# Mutations at the interface between an antibody Fv and a DUF2249 protein

The target was a DUF2249 domain-containing protein from Halobacteria, possibly a single domain of the full protein.

Target sequence: MQSPETVVDGTNAPSDRPRTVIDVRSLGPPEPLKNTLEKLVELPDETVLVQRNDRVPQFLFPKLEDRGYAYETVEGGEASDDSEGRSPSSGRTQSGDEVVTVIWRP

Its site combined a partly hydrophobic helical surface with proline-rich and charged loops.

Starting antibody Fv: VH: QVQLVQSGAEVKKPGSSVKVSCKASGYTSTSGTTEWVRQAPGQGLEWMGIIYPFINDADYNQRFKGRVTITADESTSTAYMELSSLRSEDTAVYYCARRATPKTPAFTLWGQGTLVTVSS VL: DIVMTQTPLSLSVTPGQPASISCRSSQSLLGASGKQYLHWYLQKPGQSPQLLIYEASNRLSGVPDRFSGSGSGTDFTLKISRVEAEDVGVYYCMQQFKAPYTFGQGTKLEIK

The predicted pose of the binder on its target:
Amino acid sequence: MQSPETVVDGTNAPSDRPRTVIDVRSLGPPEPLKNTLEKLVELPDETVLVQRNDRVPQFLFPKLEDRGYAYETVEGGEASDDSEGRSPSSGRTQSGDEVVTVIWRP
Amino acid sequence: QVQLVQSGAEVKKPGSSVKVSCKASGYTSTSGTTEWVRQAPGQGLEWMGIIYPFINDADYNQRFKGRVTITADESTSTAYMELSSLRSEDTAVYYCARRATPKTPAFTLWGQGTLVTVSS
Amino acid sequence: DIVMTQTPLSLSVTPGQPASISCRSSQSLLGASGKQYLHWYLQKPGQSPQLLIYEASNRLSGVPDRFSGSGSGTDFTLKISRVEAEDVGVYYCMQQFKAPYTFGQGTKLEIK
């Protein structure tokens, strides 16, 4: 997975708006959903929110649609960040693909 | 110590509705979600859906879409599951379940179960 | 939907002997964090399910150390090193990777 700015550029999100990243990969349910929705309430309408997640955030999508947001999800980028604050532990030597969801007001 | 206490057994006719309650006694977790799982007699477990009280919204197993409504009342620490248009195949024990801590994502707290019998 | 397949569906074990239960998922349960979204439950006769193992290998506090979980991706195993009488019941694996969350068919453990 490329940097958050590069991921946004590969989507239909507006390229000329400010961007904010939230990382929810280490959070358990319901915190990824809760933190993402709370962050959207805080942000100005012109700001693009980029969520980094451990899995596809299936339950987020209908909540975004109900609130009038557009979004795109990018799964399994070219650069998975194994060194992100989740280090290999308990003898594990592998990780799955990162999921990035780009969220904006159309 | 937190317990989930469910409403009592019910006998229902086909085509009617049932509403099962699940009260968290002595529990004030900020996570607050409750999930519902059912088990037909002699059968396995089937996930039905989840309620998020902090946004007053739910998600459902699409298998039950249109027939199930899951709600919560935070003032009484109670979650509800309502299943409509009951059929004999809906005869099952209905469980509520919660995560006791954010650290364990799996269901660590389960209600005692509520038997719903659908017969004509 | 992710299909969870357990084998065997029933086991009869002499007390003190080991037991092993396999669970296979129709797709990988591995998250980007390296977590395996696979959990094991025991439902004792007449009781609600209770969590034993979460995220493939983590034993819940209070669960005896004779229970262990292992596996990765699509293939998972629950082992009981020495079966005791209180281990009787139905064991279920469950995936929490992709909704709808799904359970295996169950493995009934009996004492012989």
């Amino acid at each position: 997975m490329q940097s958050p700015e590069t991921v946004v550029d590969g989507t239909n999100a507006p390229s000329d708006r400010p961007r904010t990243v939230i990382d929810v990969r280490s959070l358990g349910p319901p915190e990824p959903l809760k933190n993402t929705l709370e962050k959207l309430v805080e942000l100005p309408d012109e700001t693009v929110l980029v969520q980094r997640n451990d899995r596809v955030p299936q339950f987020l999508f209908p909540k975004l649609e109900d609130r009038g947001y557009a979004y795109e999800t990018v799964e399994g980028g070219e650069a998975s960040d194994d060194s992100e604050g989740r280090s290999p532990s308990s003898g594990r030597t592998q990780s799955g693909d990162e999921v990035v969801t780009v969220i904006w007001r159309p | 110590q937190v317990q989930l206490v469910q409403s009592g057994a019910e006998v229902k006719k086909p085509g009617s509705s049932v509403k099962v309650s699940c009260k968290a006694s002595g529990y004030t977790s900020t996570s607050g979600t409750t999930e519902w799982v059912r088990q037909a007699p002699g059968q396995g477990l089937e996930w039905m859906g989840i309620i998020y009280p902090f946004i007053n919204d739910a998600d459902y197993n699409q298998r039950f879409k249109g027939r199930v409504t899951i709600t919560a009342d935070e003032s009484t620490s109670t979650a509800y599951m309502e299943l409509s248009s009951l059929r004999s195949e809906d005869t099952a024990v209905y469980y509520c379940a919660r995560r006791a801590t954010p650290k364990t994502p799996a269901f660590t707290l389960w209600g005692q179960g509520t038997l719903v019998t659908v017969s004509s | 939907d992710i299909v969870m397949t357990q084998t065997p569906l029933s086991l009869s074990v002499t007390p003190g002997q080991p037991a092993s239960i396999s669970c296979r998922s129709s797709q990988s349960l591995l998250g980007a964090s390296g977590k395996q979204y696979l959990h094991w439950y025991l439902q004792k006769p007449g009781q609600s399910p209770q969590l034993l193992i979460y995220e493939a290998s983590n034993r819940l506090s209070g669960v005896p150390d004779r229970f262990s979980g292992s596996g990765s991706g699509t293939d998972f195993t629950l082992k009981i090193s020495r079966v005791e009488a209180e281990d009787v019941g139905v064991y279920y694996c469950m995936q929490q990777f992709k909704a709808p969350y799904t359970f295996g068919q169950g493995t009934k453990l009996e004492i012989k």

Numbering is sequential along each chain; H: and L: mark the heavy and light chains, and unprefixed residues belong to the target. Initially, CDR-H2 covered P30, L33 and F59 and formed salt bridges with K63, while CDR-L1 hydrogen-bonded to D54 and G96. All structures were computed, and each mutation's effect was inferred from a score for the predicted interface rather than measured. Each step modified the parent, the best design up to that point.

## 1. H:D57→T/L:S33→Y

H:D57→T/L:S33→Y scored below the starting design, which remained the parent. Threonine still touched K63 but could not form the salt bridge. Tyrosine bonded to R25 in place of serine's partner D54, so either loss could have contributed.

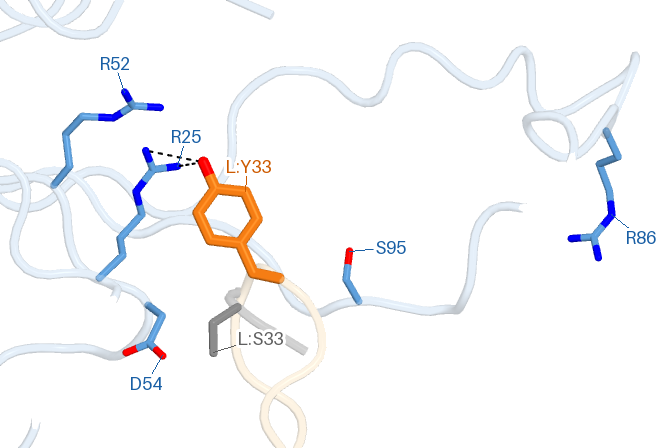
L:S33→Y is shown near R25 and D54, with the old side chain gray, the new one orange and target residues blue. Each close-up shows one of several predicted models, with close polar atoms joined by dashes; the text goes by what most predictions agree on, which may be fewer bonds.

## 2. H:F54→Q/L:S33→Q

H:F54→Q/L:S33→Q was predicted to be severely damaging and was discarded. H:Q54 exchanged aromatic packing against P30 and K34 for a hydrogen bond to K34, and neighbouring H:I55 left L37 and K63. L:Q33 rested against R25 without bonding to D54.

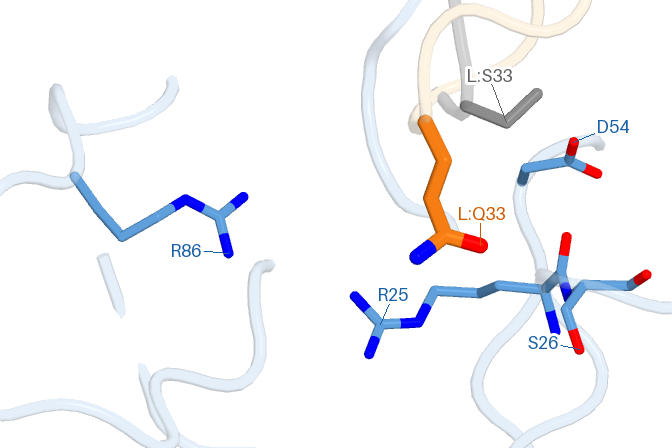
L:S33→Q is shown with R25, S26 and D54.

## 3. H:A58→E/H:P105→I/L:S33→Q

H:A58→E/H:P105→I/L:S33→Q was inferior by the score and was not kept. H:E58 gained a backbone hydrogen bond to K63, and H:I105 reached G28 and P29. These gains apparently did not offset the loss of CDR-L1 bonds to D54 and G96.

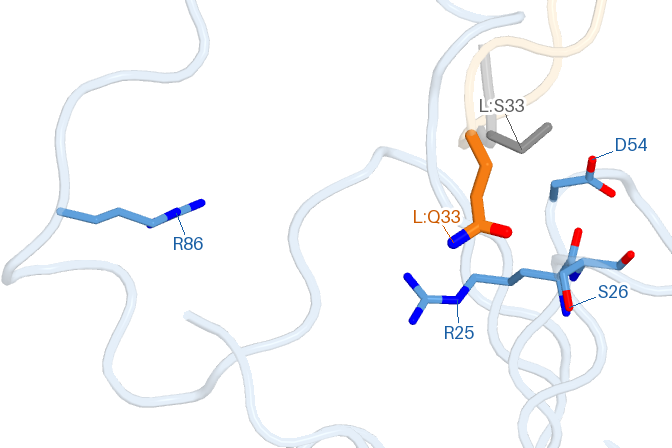
L:S33→Q appears beside R25, S26, D54 and R86.

## 4. H:D57→Q/H:D59→Y/L:G31→K

H:D57→Q/H:D59→Y/L:G31→K was expected to reduce affinity greatly, so the parent stayed. The variant could not be placed reliably on the target. Removing both acidic partners of K63 was one plausible cause; replacing the glycine bonded to G96 was another.

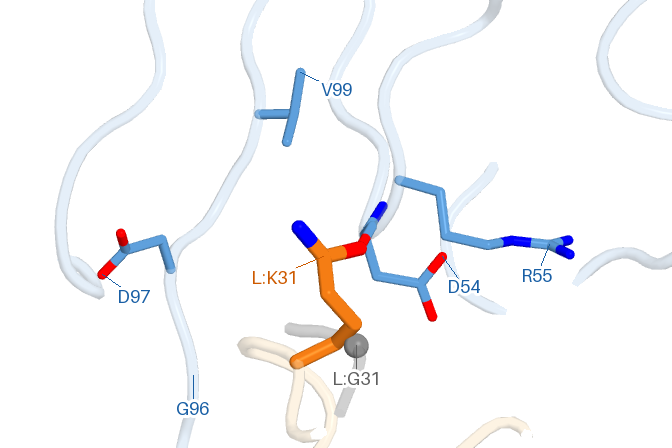
L:G31→K is shown with D54, R55 and G96.

## 5. L:G31→D/L:A32→V

L:G31→D/L:A32→V scored far below the parent and was dropped. No dependable binding geometry emerged. The original small residues had made backbone bonds to G96 and D54, a close approach that a charged or branched side chain may have hindered.

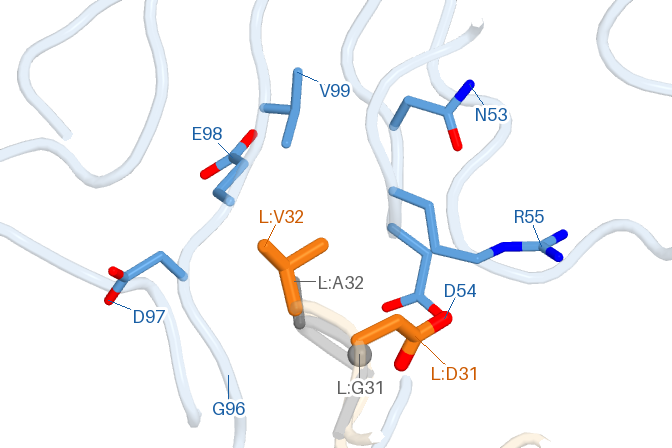
L:G31→D/L:A32→V is overlaid on the parent's pose near D54, G96 and E98.

## 6. H:S31→P/H:D57→G/L:A32→H

H:S31→P/H:D57→G/L:A32→H was predicted to be damaging and was rejected. Histidine kept the backbone pairing with D54 and spread across D97, E98 and V99, but the L:G31 bond to G96 disappeared. H:G57 gave up the K63 salt bridge, and H:P31 made no lasting contact.

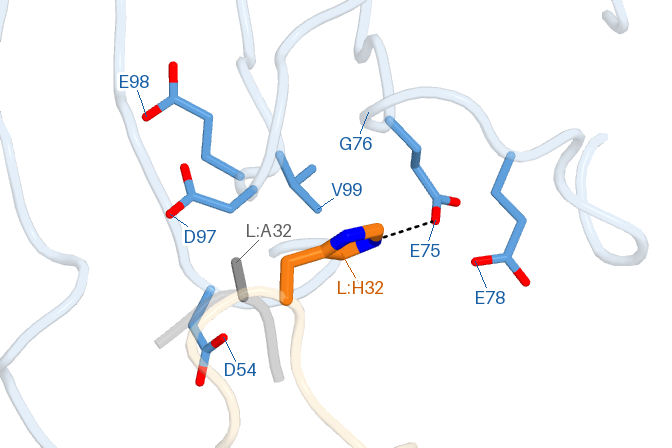
L:A32→H is shown among D54, D97, E98 and V99.

## 7. H:Y52→I/H:D57→V/L:S33→E

By the score, H:Y52→I/H:D57→V/L:S33→E was far inferior, and the parent was retained. The modelled complex was too uncertain to assign contacts. The mutations removed a ring lying against P30, L33 and F59, deleted a salt bridge and introduced an acid that D54 may have repelled.

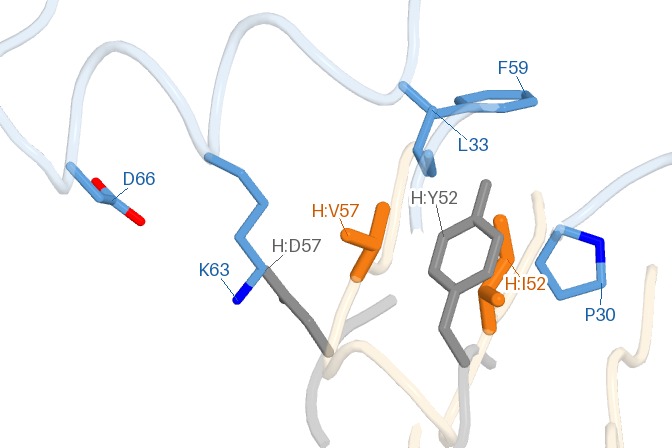
H:Y52→I/H:D57→V is shown with P30, L33, F59 and K63.

## 8. H:T30→W/H:D59→L/L:S33→Y

A large reduction in affinity was expected for H:T30→W/H:D59→L/L:S33→Y, which was set aside. Its position on the target was unresolved. H:T30 had made no stable contact, so losing partners for K63 and D54 seemed the likelier explanation, although tryptophan's bulk could not be excluded.

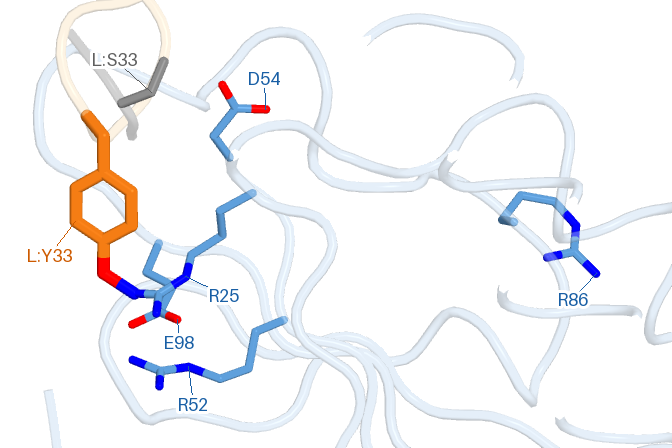
L:S33→Y appears with R25, R52 and D54.

## 9. H:D59→N/L:G31→R

H:D59→N/L:G31→R scored far below the parent and was discarded. Asparagine preserved packing against F59 but lacked the charge to pair with K63. Arginine formed a salt bridge with D54, yet sat near the positive R55, and backbone bonds from CDR-L1 to G96 and D54 were lost.

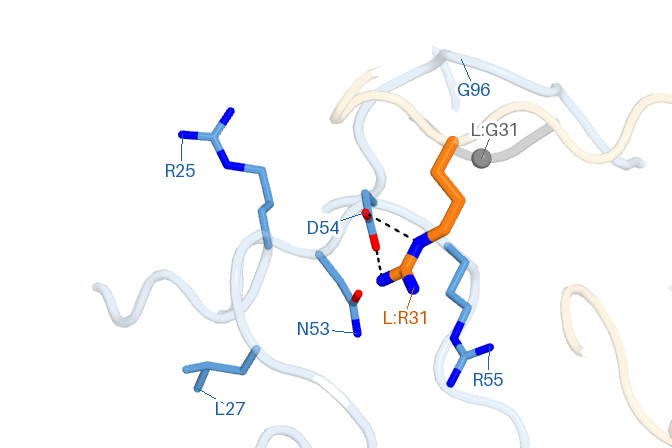
L:G31→R is shown beside D54, R55 and G96.

## 10. H:F54→I/L:A32→H

H:F54→I/L:A32→H was expected to reduce affinity and was not adopted. Isoleucine retained contact with K34 but no longer covered P30. Histidine added a hydrogen bond to E75, while L:L30 withdrew from Q94 and S95. As in step 6, histidine's wider contacts apparently did not compensate for losses elsewhere.

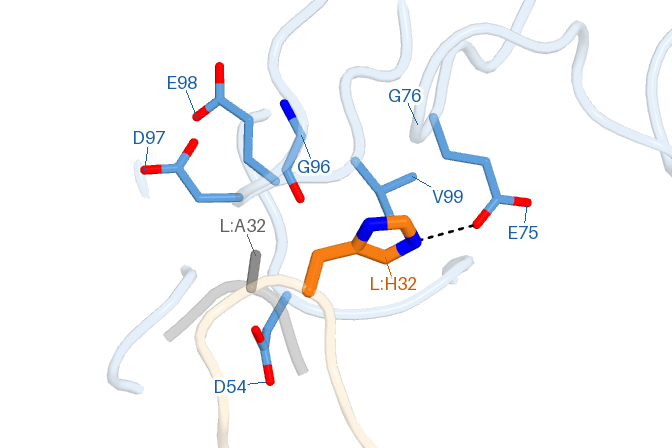
L:A32→H appears with D54, E75 and E98.

## 11. L:S33→D/L:G34→W/L:A99→H

L:S33→D/L:G34→W/L:A99→H was predicted to be highly damaging, leaving the parent in place. No trustworthy arrangement of the complex was obtained. Repulsion between L:D33 and D54 was possible, as was crowding by tryptophan in CDR-L1 or histidine beside F59.

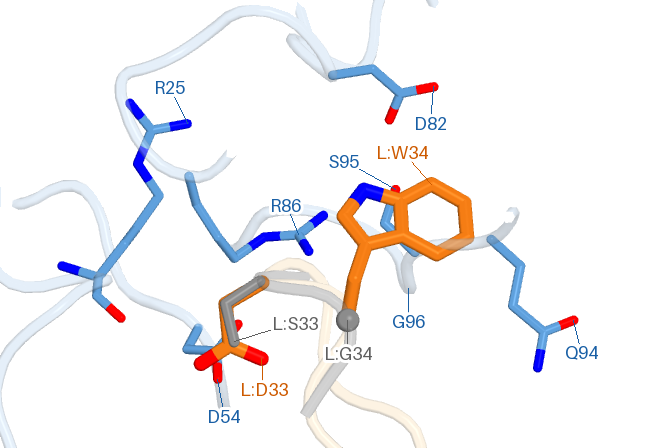
L:S33→D/L:G34→W is overlaid on the parent's pose near D54, Q94 and S95.

## 12. L:S33→T/L:K35→R/L:Q36→N

L:S33→T/L:K35→R/L:Q36→N was predicted to be tolerated, scoring about level with the parent, which was kept. Unlike the earlier replacements of this serine, threonine demonstrated a retained hydrogen bond to D54, presumably through its similarly placed hydroxyl, and it also touched R25. L:R35 bonded to the R25 backbone, while L:N36 made no stable contact and L:S72 lost its bond to Q94.

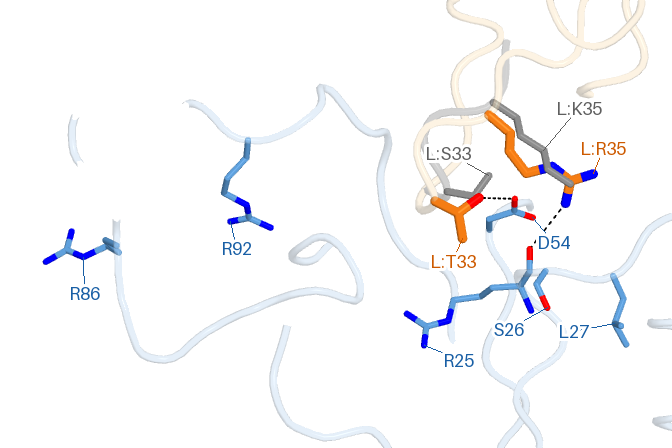
L:S33→T/L:K35→R is shown with R25, S26 and D54.

## 13. H:A58→Y/L:Q36→Y

H:A58→Y/L:Q36→Y left the score essentially unchanged and was not carried forward. Both original residues had only grazed the target, and neither tyrosine established a firm contact, consistent with positions at the rim.

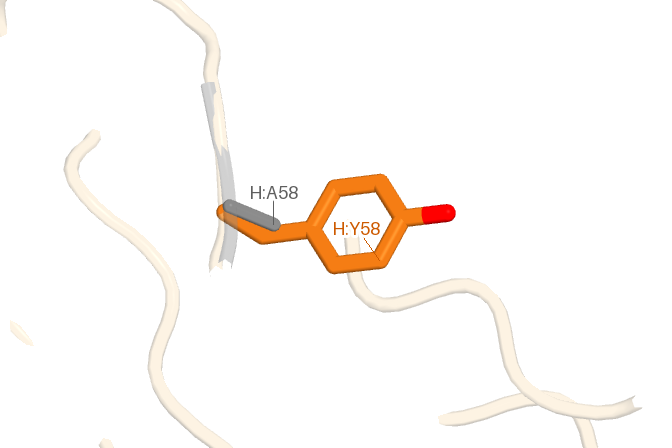
H:A58→Y is shown with no target residue near enough to draw.

## 14. H:S31→D/H:Y52→F

H:S31→D/H:Y52→F was predicted to be advantageous and became the parent. H:D31 settled against P30 despite the nearby negative charge of E31. Phenylalanine lost tyrosine's contact with K63 but kept P30, L33 and F59, and H:I50 now also met F59. Fuller packing on this hydrophobic patch may have explained the gain, although neither mutation was tested alone.

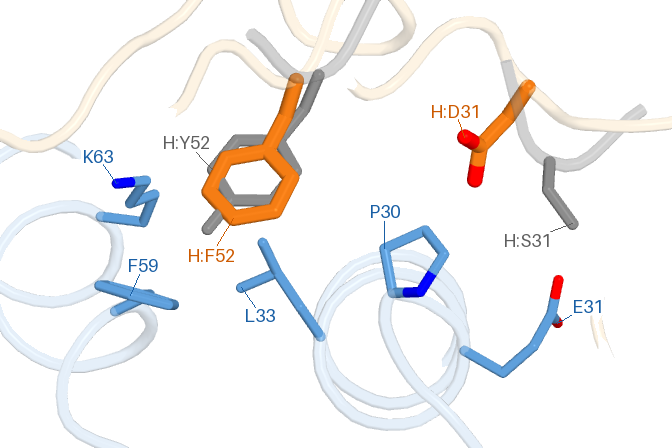
H:S31→D/H:Y52→F is shown with P30, E31, L33 and F59.

## 15. H:P105→W/L:L30→V/L:S33→T

H:P105→W/L:L30→V/L:S33→T was expected to enhance affinity and replaced the parent. Where proline had only brushed P29, the broad tryptophan ring lay across L27, G28, P29 and R55. L:T33 preserved the D54 bonds and added packing against R25 and D54, whereas the shorter L:V30 largely released Q94, S95 and G96. Tryptophan was a plausible contributor, but its effect was not isolated.

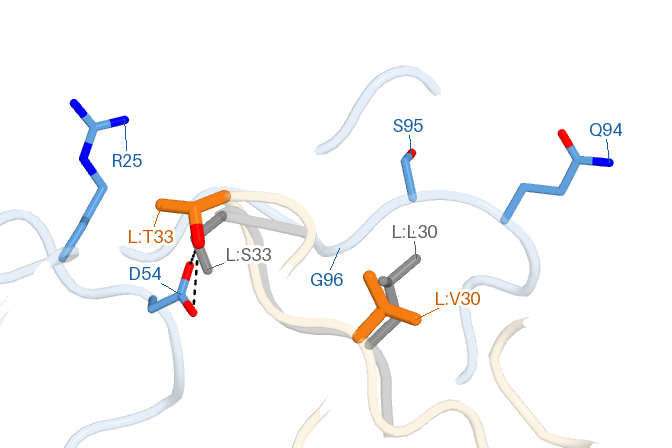
L:L30→V/L:S33→T is shown with R25, D54, Q94 and G96.

## 16. L:Q96→E/L:K98→E

L:Q96→E/L:K98→E scored about the same as the parent and was not retained. L:E96 kept the bond to R55, which ran through the backbone and so probably depended little on the side chain. L:E98 remained marginal to the interface. Elsewhere, H:D31 traded P30 for a salt bridge with K34, and H:W105 lost contact with P29.

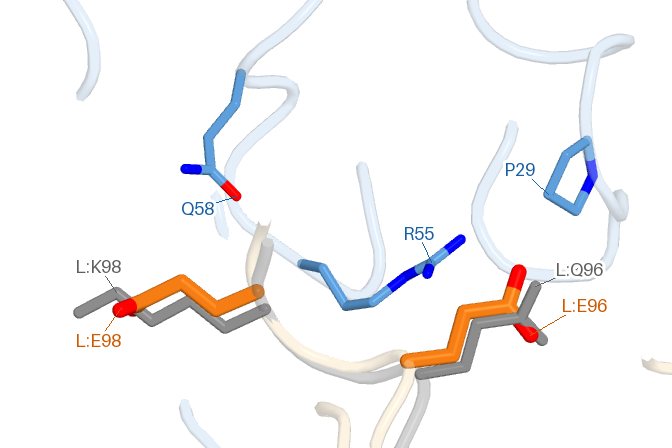
L:Q96→E/L:K98→E is shown with P29, R55 and Q58.

## Final design and target preferences

The best design came from step 15 and carried H:S31→D/H:Y52→F/H:P105→W/L:L30→V/L:S33→T. It scored far above the starting Fv, and its interface was predicted with confidence.

Final sequences: VH: QVQLVQSGAEVKKPGSSVKVSCKASGYTSTDGTTEWVRQAPGQGLEWMGIIFPFINDADYNQRFKGRVTITADESTSTAYMELSSLRSEDTAVYYCARRATPKTWAFTLWGQGTLVTVSS VL: DIVMTQTPLSLSVTPGQPASISCRSSQSLVGATGKQYLHWYLQKPGQSPQLLIYEASNRLSGVPDRFSGSGSGTDFTLKISRVEAEDVGVYYCMQQFKAPYTFGQGTKLEIK

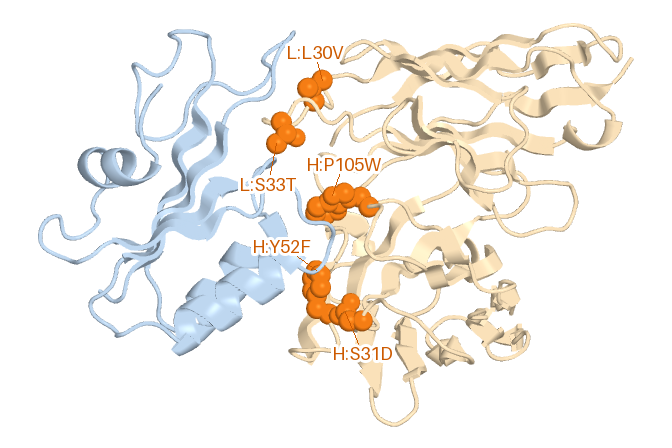
The final complex is shown with the target pale blue, the binder pale orange and the mutated side chains as orange spheres.

The predictions favored hydrophobic cover over P29, P30, L33 and F59. Aromatic rings at H:52, H:54 and H:105 supplied much of it, with H:D31 against P30 and H:W47, H:I50 and L:Y101 around F59. Beside K63 they favored aspartates at H:57 and H:59, although only H:D59 kept its salt bridge in the final model. At D54 they favored a compact CDR-L1, with glycine at L:31, alanine at L:32 and serine or threonine at L:33, while L:Y37 and L:F97 lay against R55.

Because mutations were always combined, the warnings remained inferences. The predictions argued against neutralizing the acids near K63, removing the CDR-H2 rings, enlarging L:31 or L:32, and placing a long, bulky or acidic side chain at L:33. Added packing was favored when these features stayed intact.